Q: What surface of the target does this minibinder cover?

A: It covers a patch of strands and neighbouring loops on the tail terminator from Bacillota, where aromatic side chains lie among mostly acidic charges. All structures and binding effects here are computed, not measured.

Q: The target sequence is: MDYNLILSAVQHILLTDEELENLLGEVRVVKGPRRPESWDGKNCFTCHVLSNPRDADFKTHNGTFRVNHYCPNYADGNANVELMGKVTARLTEILDDVKPDITGYEVYDWAVEEPLGPLFDAQAPGEHYSSLSVSFFIKKE

The starting binder, with 66 residues, is: SSDAEERRAVKQRREAKPRARIRKTQRAMRELAAKGATPKNSDRYRTYILVLQRLTNMLQAAKAMQ

Co-folded model of the target and the binder:
């Protein structure tokens, strides 16, 4: 399976959501674990597959992907917990218990797991991030 | 007692999501069965059996946590 299909569907959901746009202005989403350097200090999302064990017939895929939200700190250096909380709540609303259109696949189960954050990376001291894992069970049509 | 209430609430939250997903999966299976699906004749029904097995394992793991 090309996991780019899963990530493209997720990216589309985020890029087309009006409430995320209202909260953030420009909604920046990259497929992969690393964001572009030009997005340093900006609200942005990364999404990538963590695990996708396959069954013996190569048609069933169950696994997990992760969406990280990177959010600039307040001017005092503290995490912007208000905005991060609102974004996490909205991500949960639009990603939990959905059936995204993944070409050639039927979605059997799709659920947001417990979110993590705010988390701090000392190598990026001007921001915090939150992490949302989504489990999926899909099958080739 | 306050600690016990908090532990119970955390456990219930961990179990609630797998329980809801199980109920949704069972509903989908019942709808297929109403149209004549069995494990013998329906690939979709067999697939939901696998989903249900996975979700049941997740619920048992959540119940085992303290």
């Amino acid at each position: 399976m090309d996991y780019n299909l899963i990530l493209s569907a997720v990216q589309h959901i985020l890029l087309t959501d009006e409430e995320l746009e209202n909260l953030l202005g420009e909604v920046r989403v990259v497929k992969g674990p690393r964001r572009p350097e030009s997005w340093d200090g900006k609200n942005c999302f990364t999404c990538h597959v963590l695990s996708n064990p396959r069954d013996a017939d190569f048609k069933t895929h169950n696994g997990t992907f992760r969406v990280n939200h990177y959010c600039p700190n307040y001017a005092d250096g503290n995490a912007n917990v208000e905005l991060m909380g609102k974004v996490t709540a909205r991500l949960t609303e639009i990603l939990d218990d959905v059936k995204p259109d993944i070409t050639g696949y039927e979605v059997y189960d799709w659920a947001v797991e417990e979110p993590l954050g705010p988390l701090f990376d000392a190598q990026a001291p001007g921001e915090h991030y939150s992490s949302l894992s989504v489990s999926f069970f899909i099958k080739k049509e | 007692s306050s600690d016990a209430e908090e532990r119970r609430a955390v456990k219930q939250r961990r179990e609630a999501k797998p329980r809801a997903r199980i109920r949704k999966t069972q509903r989908a299976m019942r709808e297929l069965a109403a149209k004549g699906a069995t494990p013998k004749n329906s690939d979709r029904y067999r697939t939901y059996i696998l989903v249900l097995q996975r979700l049941t394992n997740m619920l048992q793991a959540a119940k085992a946590m303290q």

What happens with Asp43 to Tyr, in the binder's second helix?

A: The mutant is a poorer predicted binder. Asp43 forms a salt bridge with target Lys139, which the neutral tyrosine only grazes. Losing the charge pair probably explains the drop, and the start remains the working design.

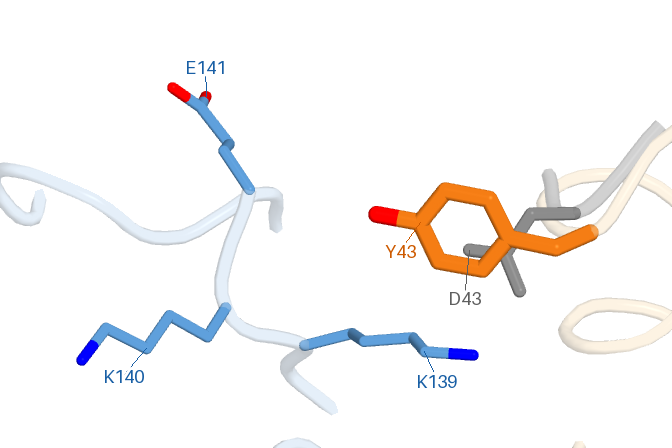
Asp43 to Tyr near target Lys139, with the old side chain gray, the new one orange and target residues blue. Only one of the repeated predictions is pictured each time, with dashes for its possible hydrogen bonds; the discussion ignores those that don't recur across predictions.

Q: And Arg54 to Trp, further along that helix?

A: It is superior by the score and becomes the working design. Arginine rests against target Asn62 and Phe137; tryptophan keeps both and adds Asp109, Ser135 and Phe136. Its broad, flat ring seems to cover the strands more fully.

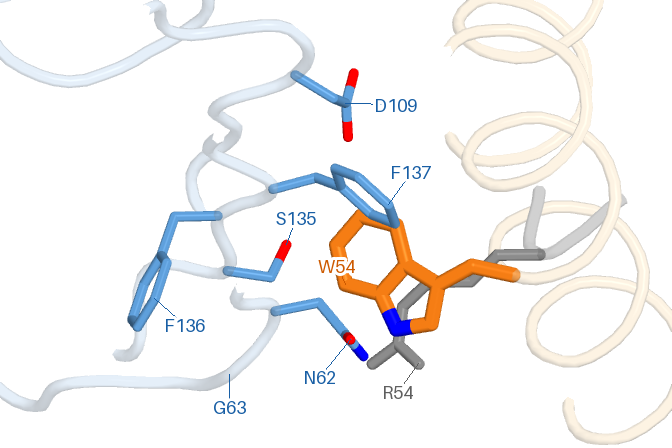
Arg54 to Trp with target Asn62, Asp109, Ser135, Phe136 and Phe137.

Q: What about its neighbour, Leu55 to Phe?

A: This is a far poorer predicted binder, so leucine stays. Phenylalanine presses against target Asp109, which leucine hardly reaches. Meanwhile binder Trp54 loses target Asp109 and Ser135, and binder Leu50 loses target Phe137. The added bulk may displace more useful packing.

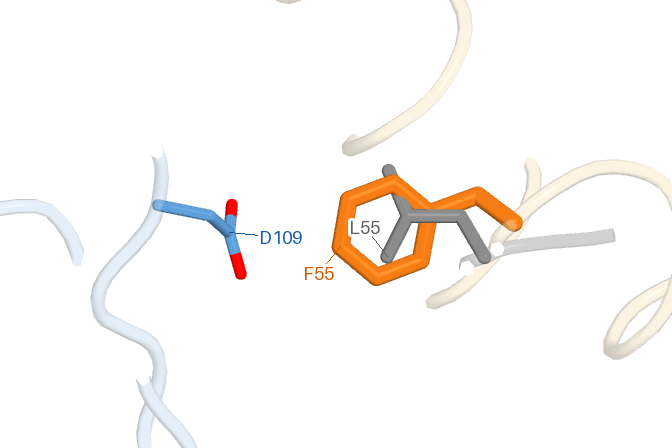
Leu55 to Phe beside target Asp109.

Q: How does Tyr48 to Arg fare, also in the second helix?

A: It is about level by the score, and tyrosine stays. Both lie against target Tyr108. Arginine adds a hydrogen bond to that residue's backbone, but sits near the like charge of target Lys99, and binder Arg44 loses its own contact with Tyr108. These effects may cancel.

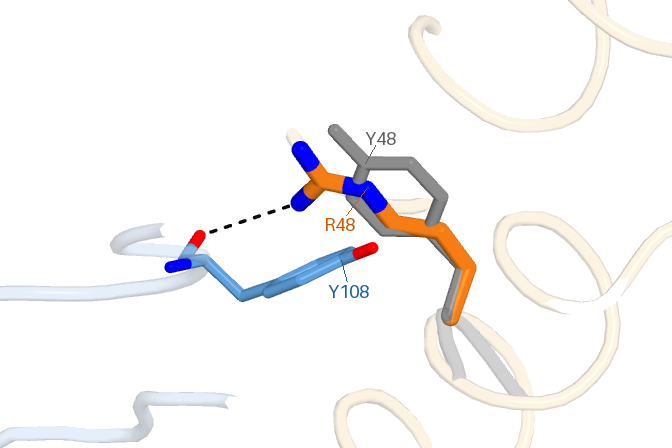
Tyr48 to Arg beside target Tyr108.

Q: What of Arg14 to Met together with Arg19 to Glu, in the first helix?

A: The pair gives a better predicted binder, and both are carried forward. Neither arginine has a lasting target contact, nor does Glu19, and Met14 only brushes target Glu114. However, binder Val10 now nestles against Glu114, and binder Arg13 forms a salt bridge with it. The benefit may be indirect, and neither substitution can be credited alone.

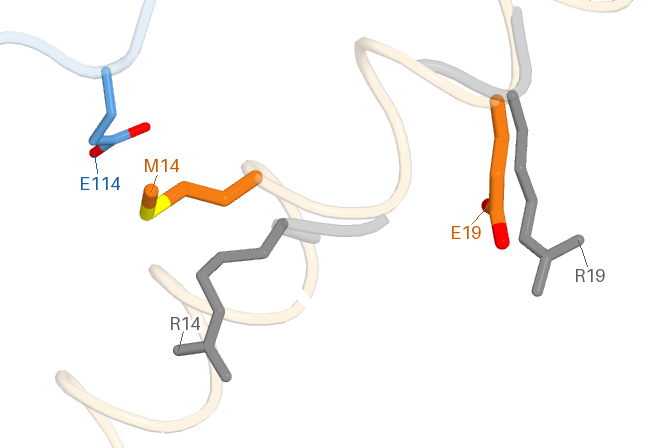
Arg14 to Met and Arg19 to Glu, with target Glu114.

Q: What does Val51 to Ala do in the second helix?

A: The mutant is inferior by the score, so valine remains. Valine touches target Tyr108 and Phe137, whereas alanine reaches only Phe137 and seems too small to span the two rings. Binder Leu55 gains contact with target Asp109, but binder Val10 and Leu50 lose target Glu114 and Phe137, respectively.

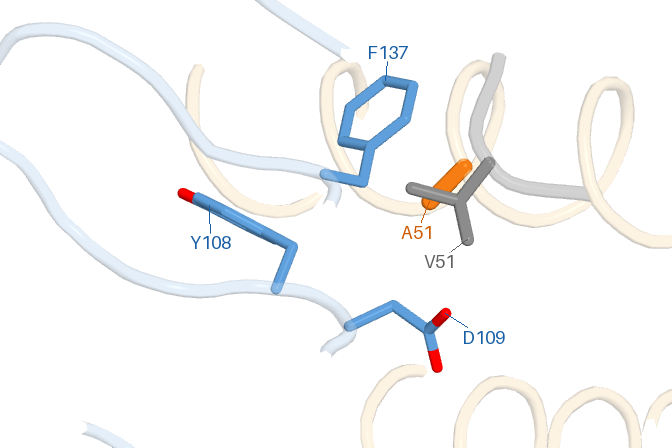
Val51 to Ala with target Tyr108, Asp109 and Phe137.

Q: And Lys17 to Pro with Asp43 to Ala, one in each helix?

A: That mutant is far inferior by the score and is dropped. In the working design, Lys17 pairs with target Asp96 and hydrogen bonds to the backbone of target Val112, while Asp43 pairs with target Lys139. The mutant cannot be placed reliably on the target, so its contacts are unknown. Both charges vanish and proline may disrupt the helix, but these effects cannot be separated.

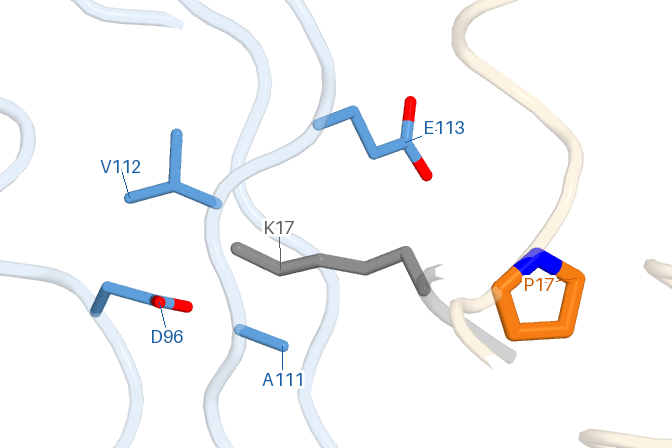
Lys17 to Pro with target Asp96 and Val112.

Q: What comes of Arg13 to Leu, in the first helix?

A: It makes a far poorer predicted binder, and arginine is kept. The salt bridge to target Glu114 disappears, and leucine finds no lasting contact in its place. This acidic loop appears to favor a positive partner.

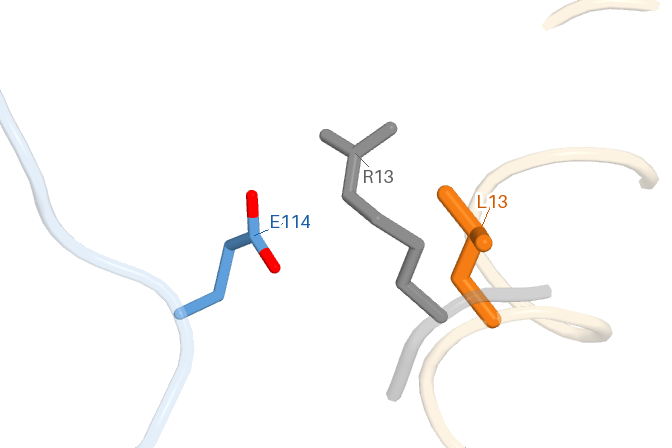
Arg13 to Leu near target Glu114.

Q: How about Lys17 to Arg in the first helix, plus Arg44 to Met in the second?

A: Together they are far inferior by the score, and neither is kept. Arg17 retains the bond to target Val112 and leans on Glu113, but its salt bridge moves from target Asp96 to Glu114, which binder Val10 no longer touches. Met44 still meets target Tyr108 but lacks arginine's salt bridge to Glu106. Either substitution, or both, could be responsible.

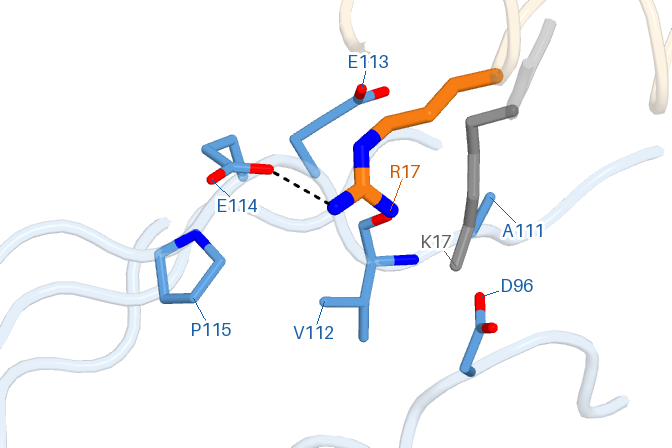
Lys17 to Arg with target Asp96, Val112, Glu113 and Glu114.

Q: Returning to the second helix, what about Val51 to Met?

A: It is a comparable predicted binder, so valine stays. Methionine holds target Tyr108 and Phe137 and adds Asp109, while binder Leu50 loses Phe137. Alongside the alanine result, this suggests that reaching both rings matters and extra length brings no net gain.

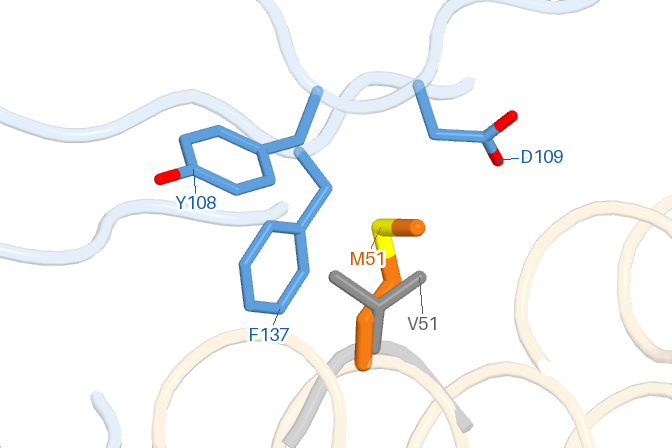
Val51 to Met with target Tyr108, Asp109 and Phe137.

Q: What happens with Trp54 to Arg, restoring the starting residue?

A: The mutant is a far poorer predicted binder, and tryptophan remains. Arginine keeps target Asn62 and Phe137 but gives up Asp109, Ser135 and Phe136. Elsewhere, binder Lys24 gains packing against target Asp97, and binder Val10 loses target Glu114. This again points to the value of the ring's wider coverage.

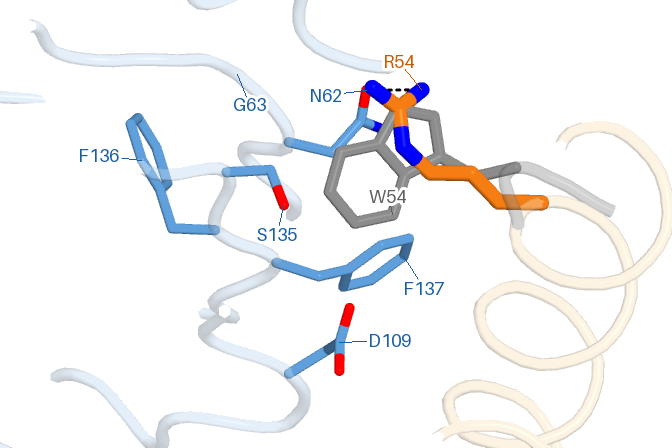
Trp54 to Arg with target Asn62, Asp109, Ser135, Phe136 and Phe137.

Q: And Arg21 to Gln, in the first helix?

A: By the score it is inferior, so arginine stays. Arg21 forms salt bridges with target Asp109 and Glu113, hydrogen bonds to Ser135 and touches Ala111. Glutamine touches Ala111 and Asp109 and hydrogen bonds to the latter, but has no charge for the two acids, which is the likely cost. Binder Lys17 also loses its bond to target Val112.

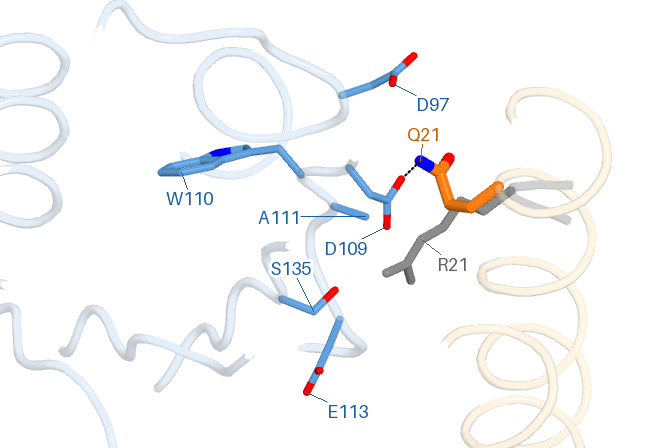
Arg21 to Gln with target Asp109, Ala111, Glu113 and Ser135.

Q: What does Pro18 to Ala do in the same helix?

A: It yields a better predicted binder and joins the working design. Neither residue has a persistent target contact, though binder Arg13 gains packing against target Glu114. Alanine suits a helix better than proline and may steady this segment, but the contacts alone do not establish that.

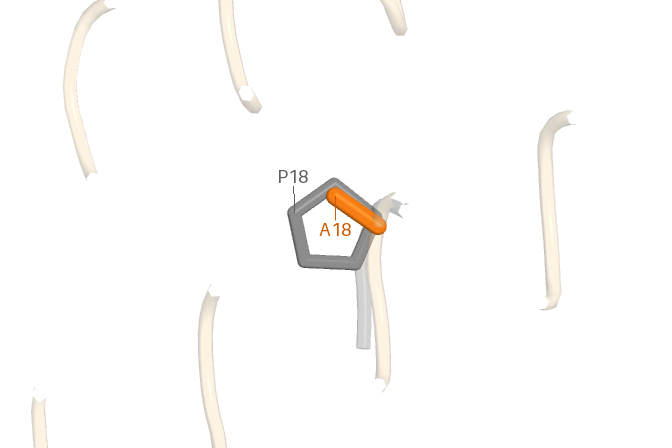
Pro18 to Ala, with no target residue near enough to be drawn.

Q: How does Lys24 to Arg fare, further along the first helix?

A: It is about equal by the score, and lysine is retained. Both form a salt bridge with target Asp97, so the shared charge seems sufficient. Arginine's extra packing there, and a new contact between binder Leu55 and target Asp109, bring no clear advantage.

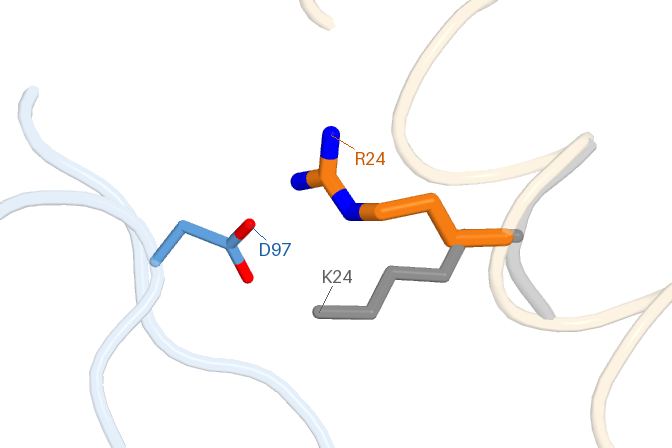
Lys24 to Arg beside target Asp97.

Q: What about Tyr48 to Phe, in the second helix?

A: The mutant is a similar predicted binder, so tyrosine stays. Either ring lies against target Tyr108, suggesting that the hydroxyl contributes little.

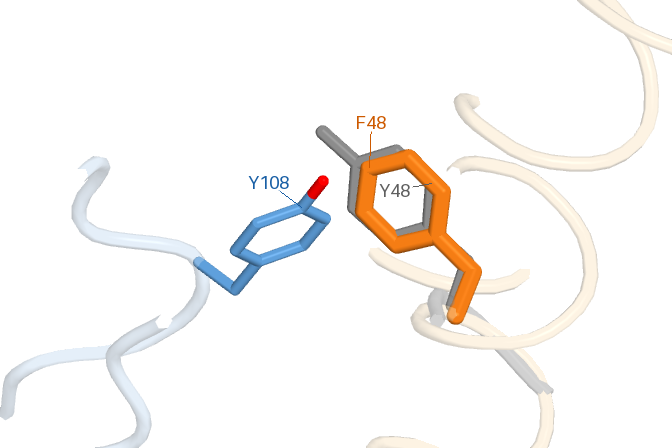
Tyr48 to Phe beside target Tyr108.

Q: And Val10 to Ile, in the first helix?

A: It is essentially unchanged by the score, and valine is kept. Both branched side chains rest on target Glu114, and the extra carbon finds no new partner.

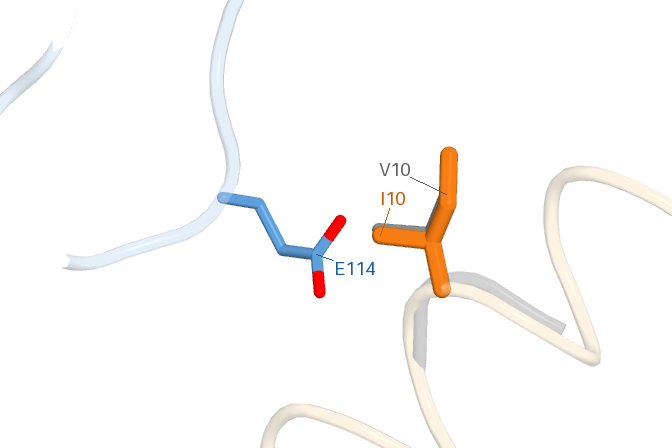
Val10 to Ile beside target Glu114.

Q: Which design is best overall?

A: The one carrying Arg14 to Met, Pro18 to Ala, Arg19 to Glu and Arg54 to Trp. It is a far better predicted binder than the start, with a confidently modelled interface. Its sequence is: SSDAEERRAVKQRMEAKAEARIRKTQRAMRELAAKGATPKNSDRYRTYILVLQWLTNMLQAAKAMQ

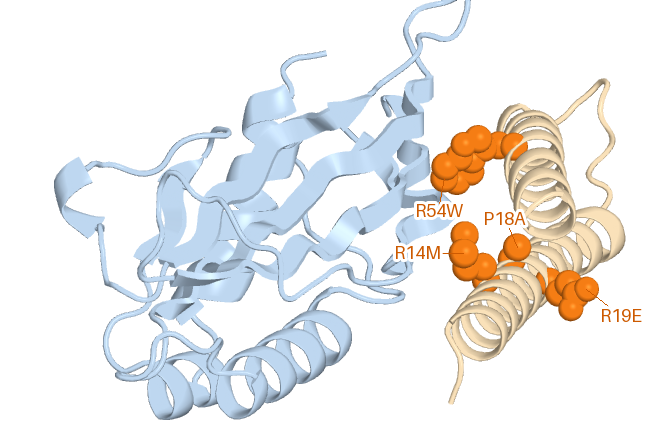
The final complex, with the target pale blue, the binder pale orange and side chains that differ from the start as orange spheres.

Q: What does this target want from a binder?

A: Along the binder's first helix, the predictions favor positive side chains facing target acids: Arg13 to Glu114, Lys17 to Asp96, Arg21 to Asp109 and Glu113, and lysine or arginine at 24 to Asp97. Binder Val10 and Met14 add packing at Glu114, and alanine is preferred over proline at 18.

Along the second helix, they favor tryptophan at 54 spread across the strands, and a hydrophobic residue at 51 large enough to reach target Tyr108 and Phe137. Position 48 tolerates tyrosine, phenylalanine or arginine. Binder Asp43 and Thr47 engage target Lys139, while binder Arg44 pairs with target Glu106.

The predictions argue against removing the charges at binder positions 13, 21 and 43, shrinking 51, or placing a bulky ring at 55. They also favor keeping Lys17 and Arg44, though that evidence comes only from paired substitutions.